# Designing a minibinder for a DctP-family TRAP transporter solute receptor

The target is a DctP-family TRAP transporter solute receptor from Pseudomonadota.

Target sequence: MTRTLTGAGAIGIAAVFAAGALHAQDETHTINIQTAVPNSSLYFKLTEDFAERAEAMSGGRLQIEVLPDGAEVSAFEILDAVSNGVIDAGYAWPHYWSGKHSAFVLFSNVPASTGMDQPSLMSWYYAGEGRELYTELVQEVMGLDVVPFLVQPMGPDPLGWFSRPFESMEEFRSIKYRAPPGIAGQTYNAMGVPAVAMPGGDIVPSAQRGTIDAAEWIGPADDKNLGLSNIWEYYYLQGLHQQTDVGELLINGALWEGLPDDLKAIIETAALANVAMTNATNLHENALAVRDYEEQGINVLDTPEEYYDLFIEAQNEVVQDYIDGDEFFARVYNSQADFAEMVYPYHSRVIALQSAVVNGAAEVRGETKE

Starting binder, the first template: MEAELFKKLLEMIETDYALTEEGAREFHEIAIDLDPEDYVEIMQLYYKKMKEKGVFGAPAEFYI

Predicted complex (target, then binder):
Amino acid sequence: MTRTLTGAGAIGIAAVFAAGALHAQDETHTINIQTAVPNSSLYFKLTEDFAERAEAMSGGRLQIEVLPDGAEVSAFEILDAVSNGVIDAGYAWPHYWSGKHSAFVLFSNVPASTGMDQPSLMSWYYAGEGRELYTELVQEVMGLDVVPFLVQPMGPDPLGWFSRPFESMEEFRSIKYRAPPGIAGQTYNAMGVPAVAMPGGDIVPSAQRGTIDAAEWIGPADDKNLGLSNIWEYYYLQGLHQQTDVGELLINGALWEGLPDDLKAIIETAALANVAMTNATNLHENALAVRDYEEQGINVLDTPEEYYDLFIEAQNEVVQDYIDGDEFFARVYNSQADFAEMVYPYHSRVIALQSAVVNGAAEVRGETKE
Amino acid sequence: MEAELFKKLLEMIETDYALTEEGAREFHEIAIDLDPEDYVEIMQLYYKKMKEKGVFGAPAEFYI
Repeated sequence: MTRTLTGAGAIGIAAVFAAGALHAQDETHTINIQTAVPNSSLYFKLTEDFAERAEAMSGGRLQIEVLPDGAEVSAFEILDAVSNGVIDAGYAWPHYWSGKHSAFVLFSNVPASTGMDQPSLMSWYYAGEGRELYTELVQEVMGLDVVPFLVQPMGPDPLGWFSRPFESMEEFRSIKYRAPPGIAGQTYNAMGVPAVAMPGGDIVPSAQRGTIDAAEWIGPADDKNLGLSNIWEYYYLQGLHQQTDVGELLINGALWEGLPDDLKAIIETAALANVAMTNATNLHENALAVRDYEEQGINVLDTPEEYYDLFIEAQNEVVQDYIDGDEFFARVYNSQADFAEMVYPYHSRVIALQSAVVNGAAEVRGETKE
Repeated sequence: MEAELFKKLLEMIETDYALTEEGAREFHEIAIDLDPEDYVEIMQLYYKKMKEKGVFGAPAEFYI
């Protein structure tokens, strides 16, 4: 600590003892998190919040670095790269792995036909069977050396950005619409909507060329990063294709097992704090983004009512194929549907009350739109 | 030209190439050029083949 010329023997013995104790207590564990998002994303910043919190709680014994998409591996490689130990940890979405097993989608994008919303999904995960089923999917069904954490609930994903408005499903069916593949894209196709799957990086170029007429992305705040507001002026807030969404942290299993128990508890606690911080941040940032769009002159619209029943009906048919096609998918789906049925009588009444409060307060203040 | 694109996409479905990771990318790149009605039709055939083969998803980059 200090460079003193005091007696070397006594100071040397004390320094050796103190240095040994400092090394044992100050041993650090380095974790690099490869994310699936650019560093400008709200979800990148929320992953940094997780890292900073875990570092602070550990007194610096955890040192966690958050890397933007593509820094070490591409977004689509994250799950395998974590399992193989190529990277320490990852941030992505469970539905990215739907091509590996269909059940992954149920841990981020619950079908609207279940009746689950985002609060119900997170309640099912932590208080219901969800966490055990996801661990079983990843570690037993897939045999991956990965410890998953659902950390960043989000959604609903808006129906999105449109080059022209629509008032009927007949009009929507003439609009080439970029949407996620899988259950989402199949549902729109079953409705007769020309839903086009493409990587996010292709959306703006395709819109500029006129090969698509509409596109969804993530949410009002993150959609700023995409830039469609510079091309199109219509923004529909309601979409059912990803009305729930959840970002996940993935930690290499061997790395996890090598952590002291107190650091494991810190990571688990920081993951739960990330759920709370994401919910608080999403509401605030998405509301600000919508206000900014309106100031910019964007037409922020409600999705036509004809859409809702047609979407739910089509999705019920599509989801049934998935239920019939895989026993584990069916187990997860039935667990979710049973949970939703159990909570709905209470939850629906709470939602109705909260909606009435918000609308009533806005009316008293004279803040209702038009 | 539309009929030629549709025939190529149909062949990719019939040979199961459209269900591979690389084939899915190529399939979607070509299909985007179809008129809306033809696009919906070819996608119905594509999804039917996926169901027959037990394939449930797309390359991860399509979600980003």

Every structure and binding outcome here comes from a prediction model, and none is measured.

## The binder's third helix

Problem: Binder P36 touches target K176 and P194, Y39 lies along target P194 to V196, and K51 forms a salt bridge with target D321. What does P36W+Y39W+K51S do?

Solution: Predicted affinity falls sharply, and the model cannot place the mutant reliably. The tryptophans may crowd the surface, and serine cannot form a salt bridge.

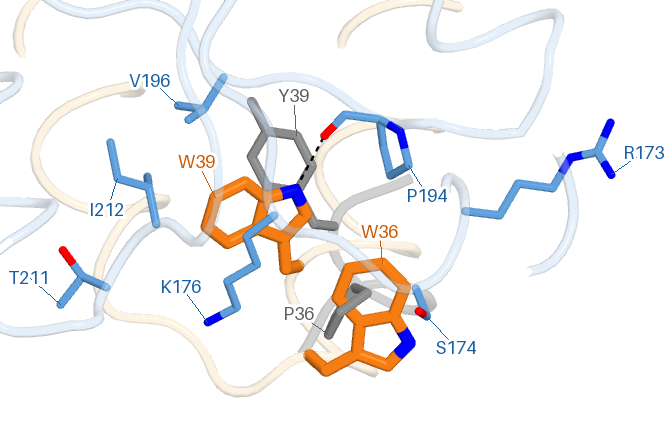
Y39W and P36W near target K176, P194 and V196, with old side chains gray, new ones orange and the target blue. Throughout, dashed lines are the polar contacts of just the one model drawn; some don't hold up in repeat predictions, and the text doesn't count them.

Problem: Binder Y39 also hydrogen-bonds to the backbone of target A195, while Q44 grazes target N189. How does Y39M+Q44D fare?

Solution: The mutant is predicted to bind more tightly and becomes the template. M39 gives up that bond but rests against target K176, P194 and V196, and D44 remains peripheral. A flexible, nonpolar side chain may suit this patch.

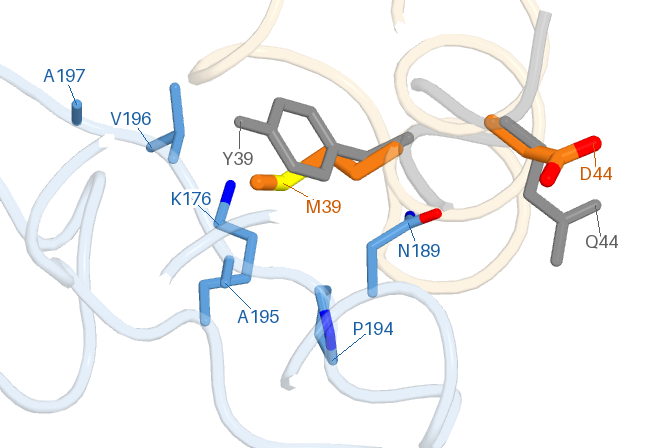
Y39M and Q44D beside target K176, N189, P194 and V196.

## The tail and neighboring helices

Problem: Besides K51's salt bridge, binder F56 touches target S102, Y322 and G325, and F62 covers target P181 and A197 to P199, its backbone bonded to R178. What follows from K51L+F56W+F62N?

Solution: The modelled interaction gets weaker. L51 and W56 both touch target Y322, but N62 trades its predecessor's contacts for a backbone bond to target G200. Lost packing and charge pairing are plausible costs.

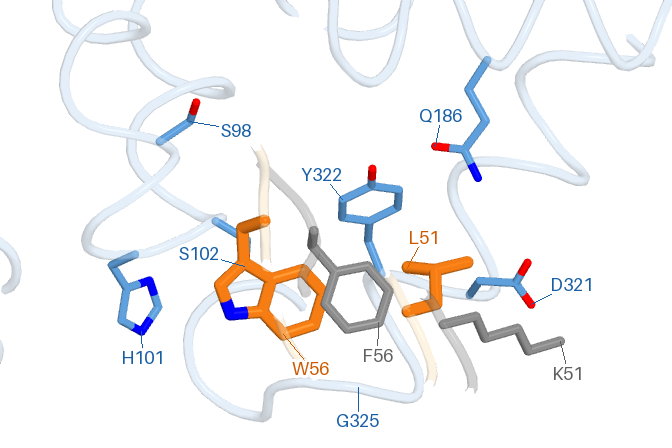
F56W and K51L near target S102, D321 and Y322.

Problem: Binder H28 contacts target V196 and A197, Y47 contacts target G185, Q186 and N189, and F62 covers the patch around target P181. What about H28T+Y47S+F62Q?

Solution: Predicted affinity drops steeply. T28 keeps only target V196, S47 keeps only Q186, and Q62 moves to F76 and Y96. Removing the rings probably sacrifices too much buried surface.

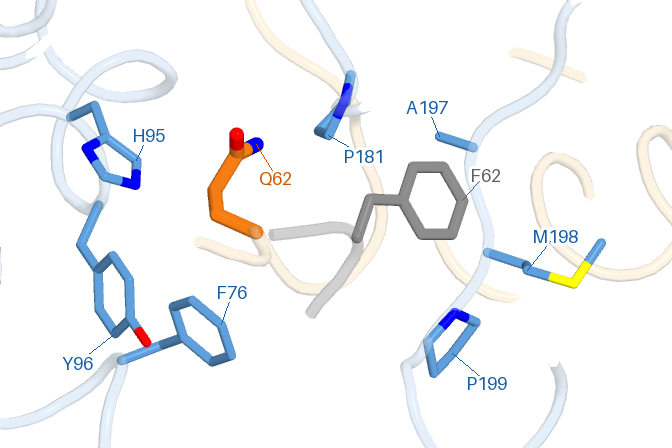
F62Q among target F76, Y96, P181 and P199.

Problem: Binder D44 brushes target N189, A60 touches target F76, and E61 touches F76 and P199. How does D44W+A60I+E61L compare?

Solution: By the model, it is far less likely to bind. No trustworthy arrangement emerges, so contacts cannot explain why these greasier residues lose.

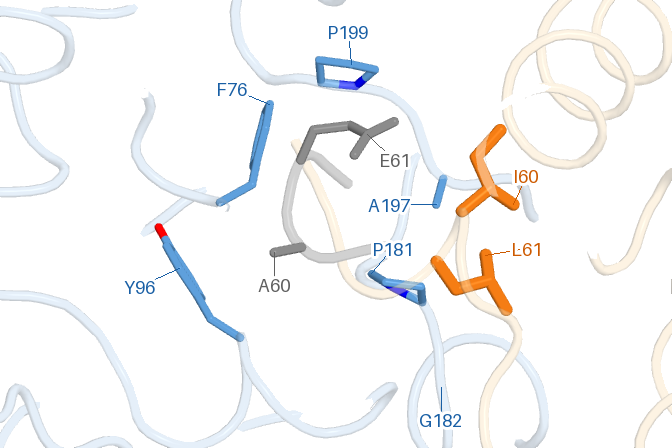
E61L and A60I overlaid on the template's pose, near target F76 and P199.

Problem: The backbones of binder L34 and V40 bond to target K176 and N189, respectively. V40 also touches target G192 and P194, and A58 touches target P181. What does L34Y+V40E+A58G bring?

Solution: The modelled interaction gets much weaker, with no dependable placement. Charge may be unwelcome beside target P194, and glycine may loosen the tail.

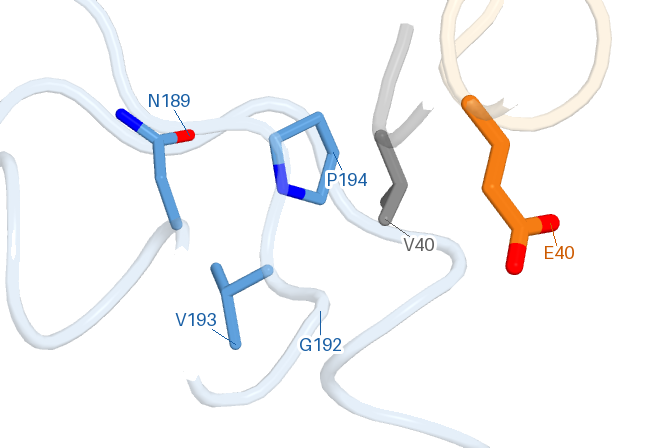
V40E beside target N189, G192 and P194.

Problem: Binder I32 nestles against target V196, M198, T211 and I212, K51 pairs with target D321, and F56 leans on target Y322. What happens with I32N+K51S+F56M?

Solution: The mutant is predicted to bind far more weakly. M56 gains neighbors, including target S98 and V105, but S51 loses the salt bridge. N32 bonds to the backbone of target A197 and retains only V196 of its old packing, suggesting that this site prefers a nonpolar residue.

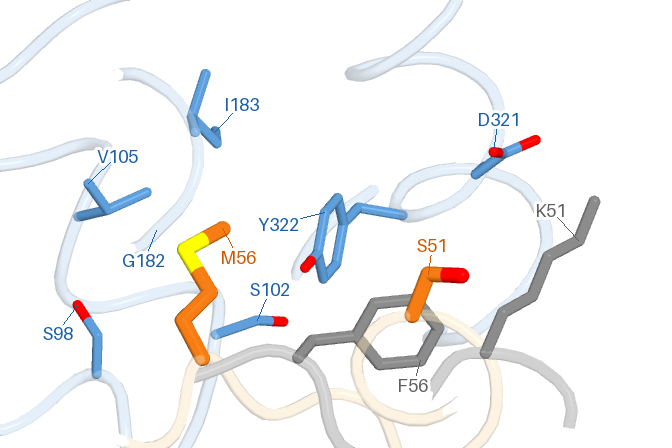
F56M and K51S near target S98, S102, D321 and Y322.

Problem: Binder H28 touches target V196 and A197, and M43 skims target N189 and A195. Terminal I64 touches target F76 and Y96, with a backbone bond to G200. What is the effect of H28F+M43N+I64N?

Solution: Predicted affinity rises, making this mutant the template. F28 keeps the same neighbors, and N43 bonds to the backbone of target A195. N64 hydrogen-bonds to target Y96, R178, E216 and W217. Amides both donate and accept hydrogen bonds, which likely suits these sites, though no swap is tested alone.

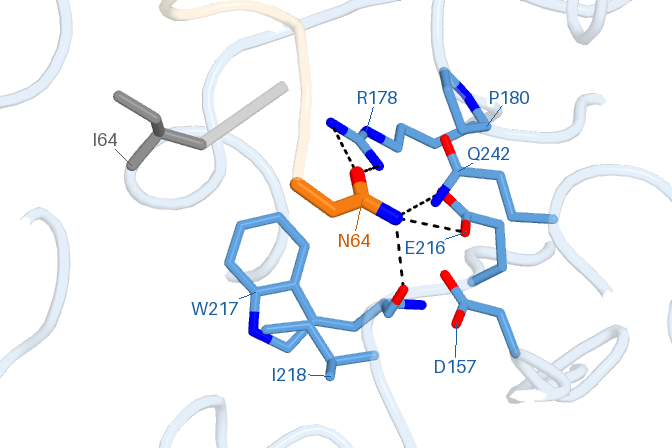
I64N among target R178, E216 and W217.

## Around target K176, N189 and P194

Problem: Binder I32 touches target V196, T211 and I212, M39 touches target K176, P194 and V196, and D44 hardly reaches target N189. Where does I32V+M39I+D44S lead?

Solution: The modelled interaction gets stronger, and the mutant takes over as template. V32 drops target I212, I39 keeps the same partners, and S44 hydrogen-bonds to target N189. That bond may help, as may the stiffer isoleucine.

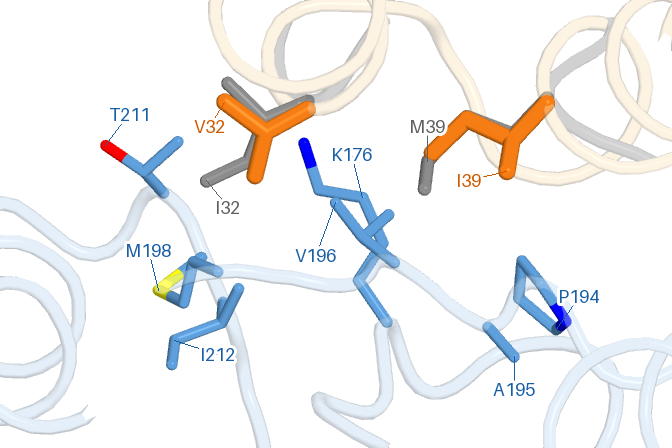
I32V and M39I against target K176, P194, V196 and T211.

Problem: Binder F28 rests on target A197, S44 bonds to target N189, and K51 pairs with target D321. How does F28A+S44P+K51Y perform?

Solution: It is much less likely to bind, by the model. A28 scarcely reaches the target, P44 has no consistent partner, and Y51 shifts to target Y322. Proline may also distort the helix, since binder V40 loses its backbone bond to target N189.

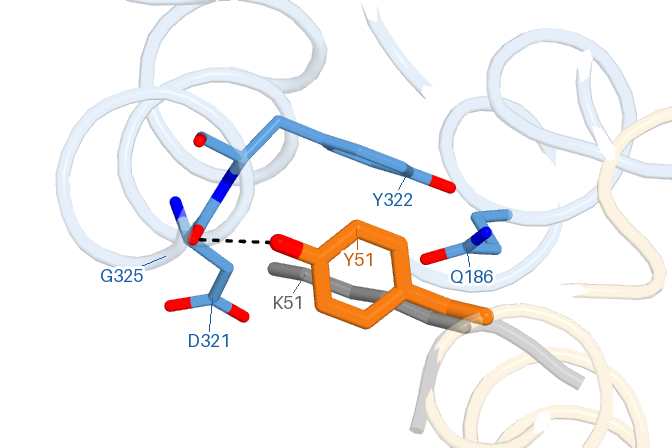
K51Y near target D321 and Y322, with the template overlaid on the mutant's pose.

## The tail and third helix

Problem: Binder K51 pairs with target D321, and F62 spans target P181 and A197 to P199. What does K51F+F62E change?

Solution: Predicted affinity falls a long way. F51 touches target D321 and Y322 without a charge to offer. E62 bonds to the backbone of target G200 but keeps only P199 of the old patch, which probably favors a nonpolar ring.

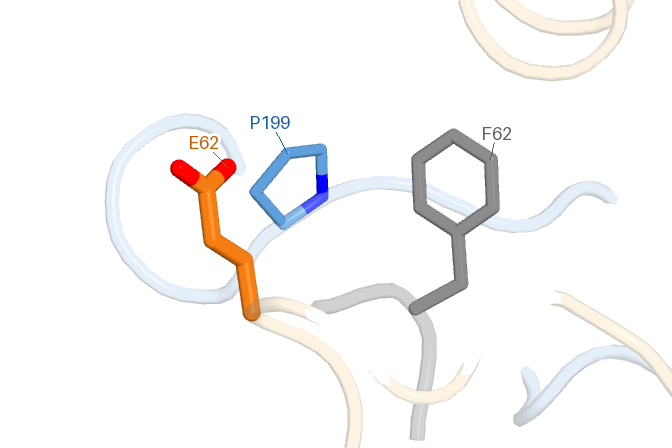
F62E beside target P199, with the template overlaid on the mutant's pose.

Problem: Binder P36 touches target S174 and P194, F56 touches target Y322 and G325, and A58 touches target P181. What comes of P36D+F56I+A58G?

Solution: Much weaker binding is predicted. D36 adds target K176 and I56 reaches target S98, G99 and S102, while G58 nearly lets go of P181. The lost methyl group or a looser tail may outweigh the additions.

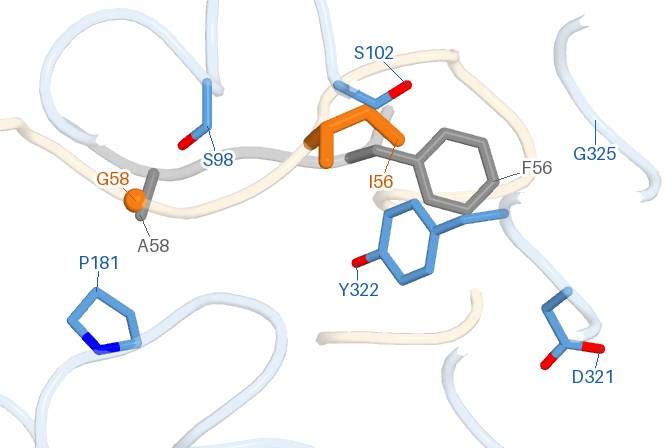
F56I and A58G near target S98, S102, P181 and Y322.

Problem: Binder V40 sits on target G192 and P194, Y47 on target G185, Q186 and N189, and A58 on target P181. How does V40Y+Y47S+A58L fare?

Solution: Predicted affinity falls. L58 still touches target P181, but S47 retains only target Q186, and Y40 loses target P194 and the backbone bond to N189. Tyrosine may be too large there.

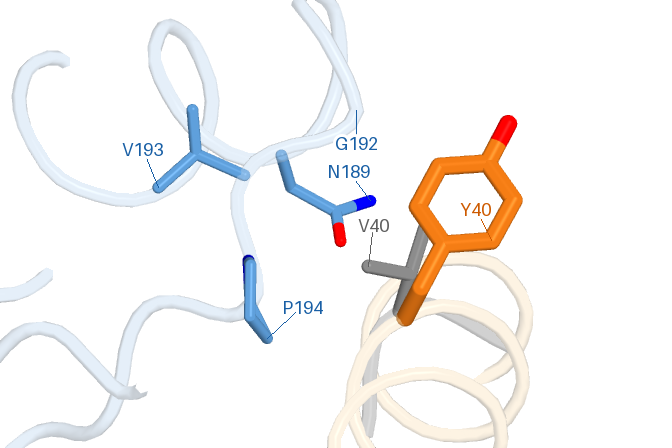
V40Y beside target N189, G192 and P194.

Problem: Binder D33 grazes target K176 and T211, I39 touches target K176, P194 and V196, and V40 contacts target N189, G192 and P194. What about D33N+I39M+V40A?

Solution: The mutant is predicted to bind more weakly. N33 stays marginal and M39 adds target A195, but A40 keeps only target P194. Alanine may underfill the site.

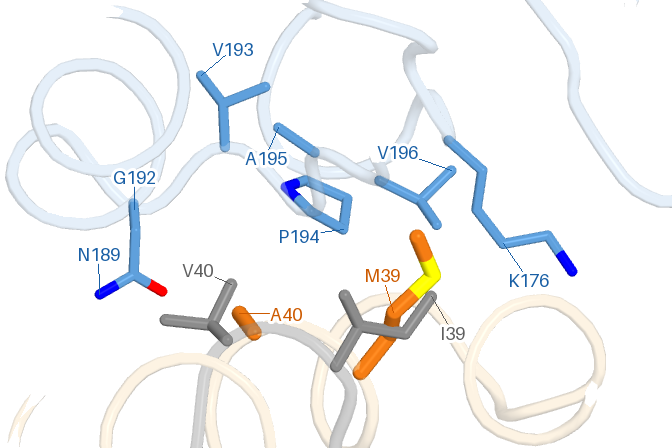
I39M and V40A along target N189 and G192 to V196.

Problem: Binder P36 meets target S174 and P194, V40 meets target N189, G192 and P194, and E61 meets target F76 and P199. What does P36N+V40T+E61W do?

Solution: The modelled interaction weakens. N36 bonds to the backbone of target S174 and W61 adds target M198, but T40 keeps only target P194, and binder F62 leaves target P199. The gains apparently fail to offset the disturbed packing.

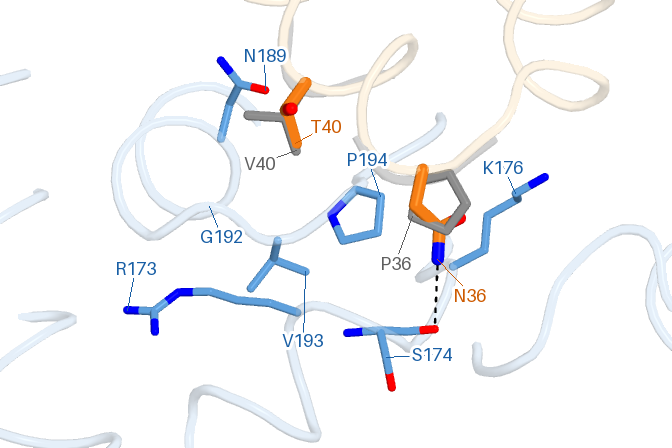
P36N and V40T near target S174, N189 and P194.

Problem: Binder P36 lies against target S174 and P194, and F56 against target Y322 and G325. What results from P36L+F56M?

Solution: Predicted affinity is about unchanged, so the template stays. L36 adds target K176, while M56 touches target Y322 and bonds to it through its backbone. Methionine seems tolerable here, pointing to the other swaps in I32N+K51S+F56M as the likelier cause of that loss.

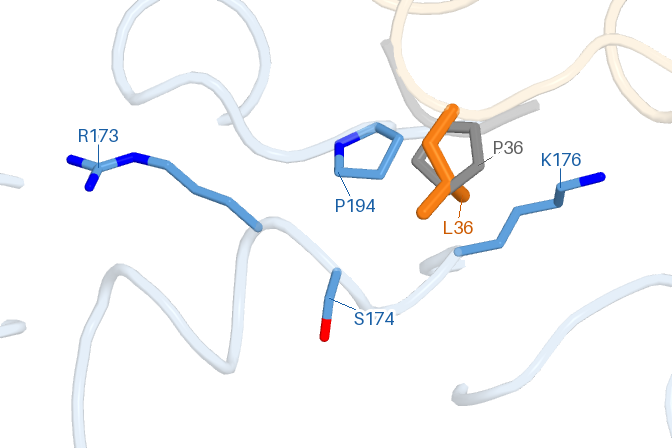
P36L beside target S174, K176 and P194.

## What this target wants

The best design differs from the start by H28F+I32V+Y39I+M43N+Q44S+I64N and is predicted to bind far more tightly, with a confidently modelled interface.

Final binder: MEAELFKKLLEMIETDYALTEEGAREFFEIAVDLDPEDIVEINSLYYKKMKEKGVFGAPAEFYN

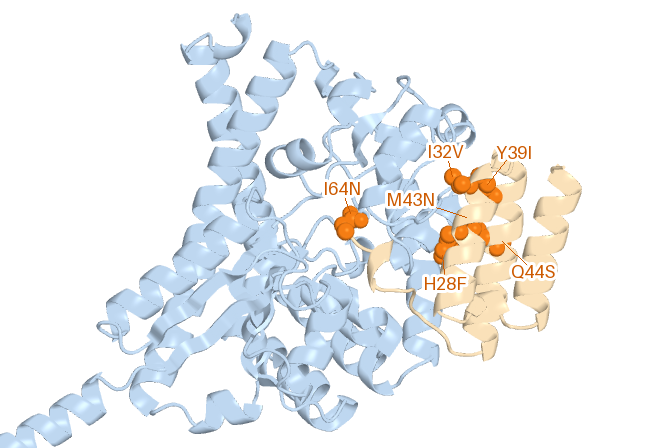
The final complex, with the target pale blue, the binder pale orange and changed side chains as orange spheres.

Because swaps always come in groups, each position's preference is an inference. The predictions favor a ring at binder position 28 and moderate nonpolar side chains at 32, 39 and 40, covering the target from G192 to A197. They favor small hydrogen-bonding residues at binder positions 43 and 44, facing target A195 and N189, and asparagine at 64, facing target R178 and E216.

They also favor keeping binder Y47 against target Q186 and N189, K51 paired with target D321, and A58 and F62 on target P181. Binder positions 36 and 56 appear to accept other nonpolar residues. The changes to avoid are those that accompany predicted losses: polar replacements at binder position 32 or 62, removal of the charge at 51, departures from valine at 40, proline at 44, glycine at 58, and added tryptophans.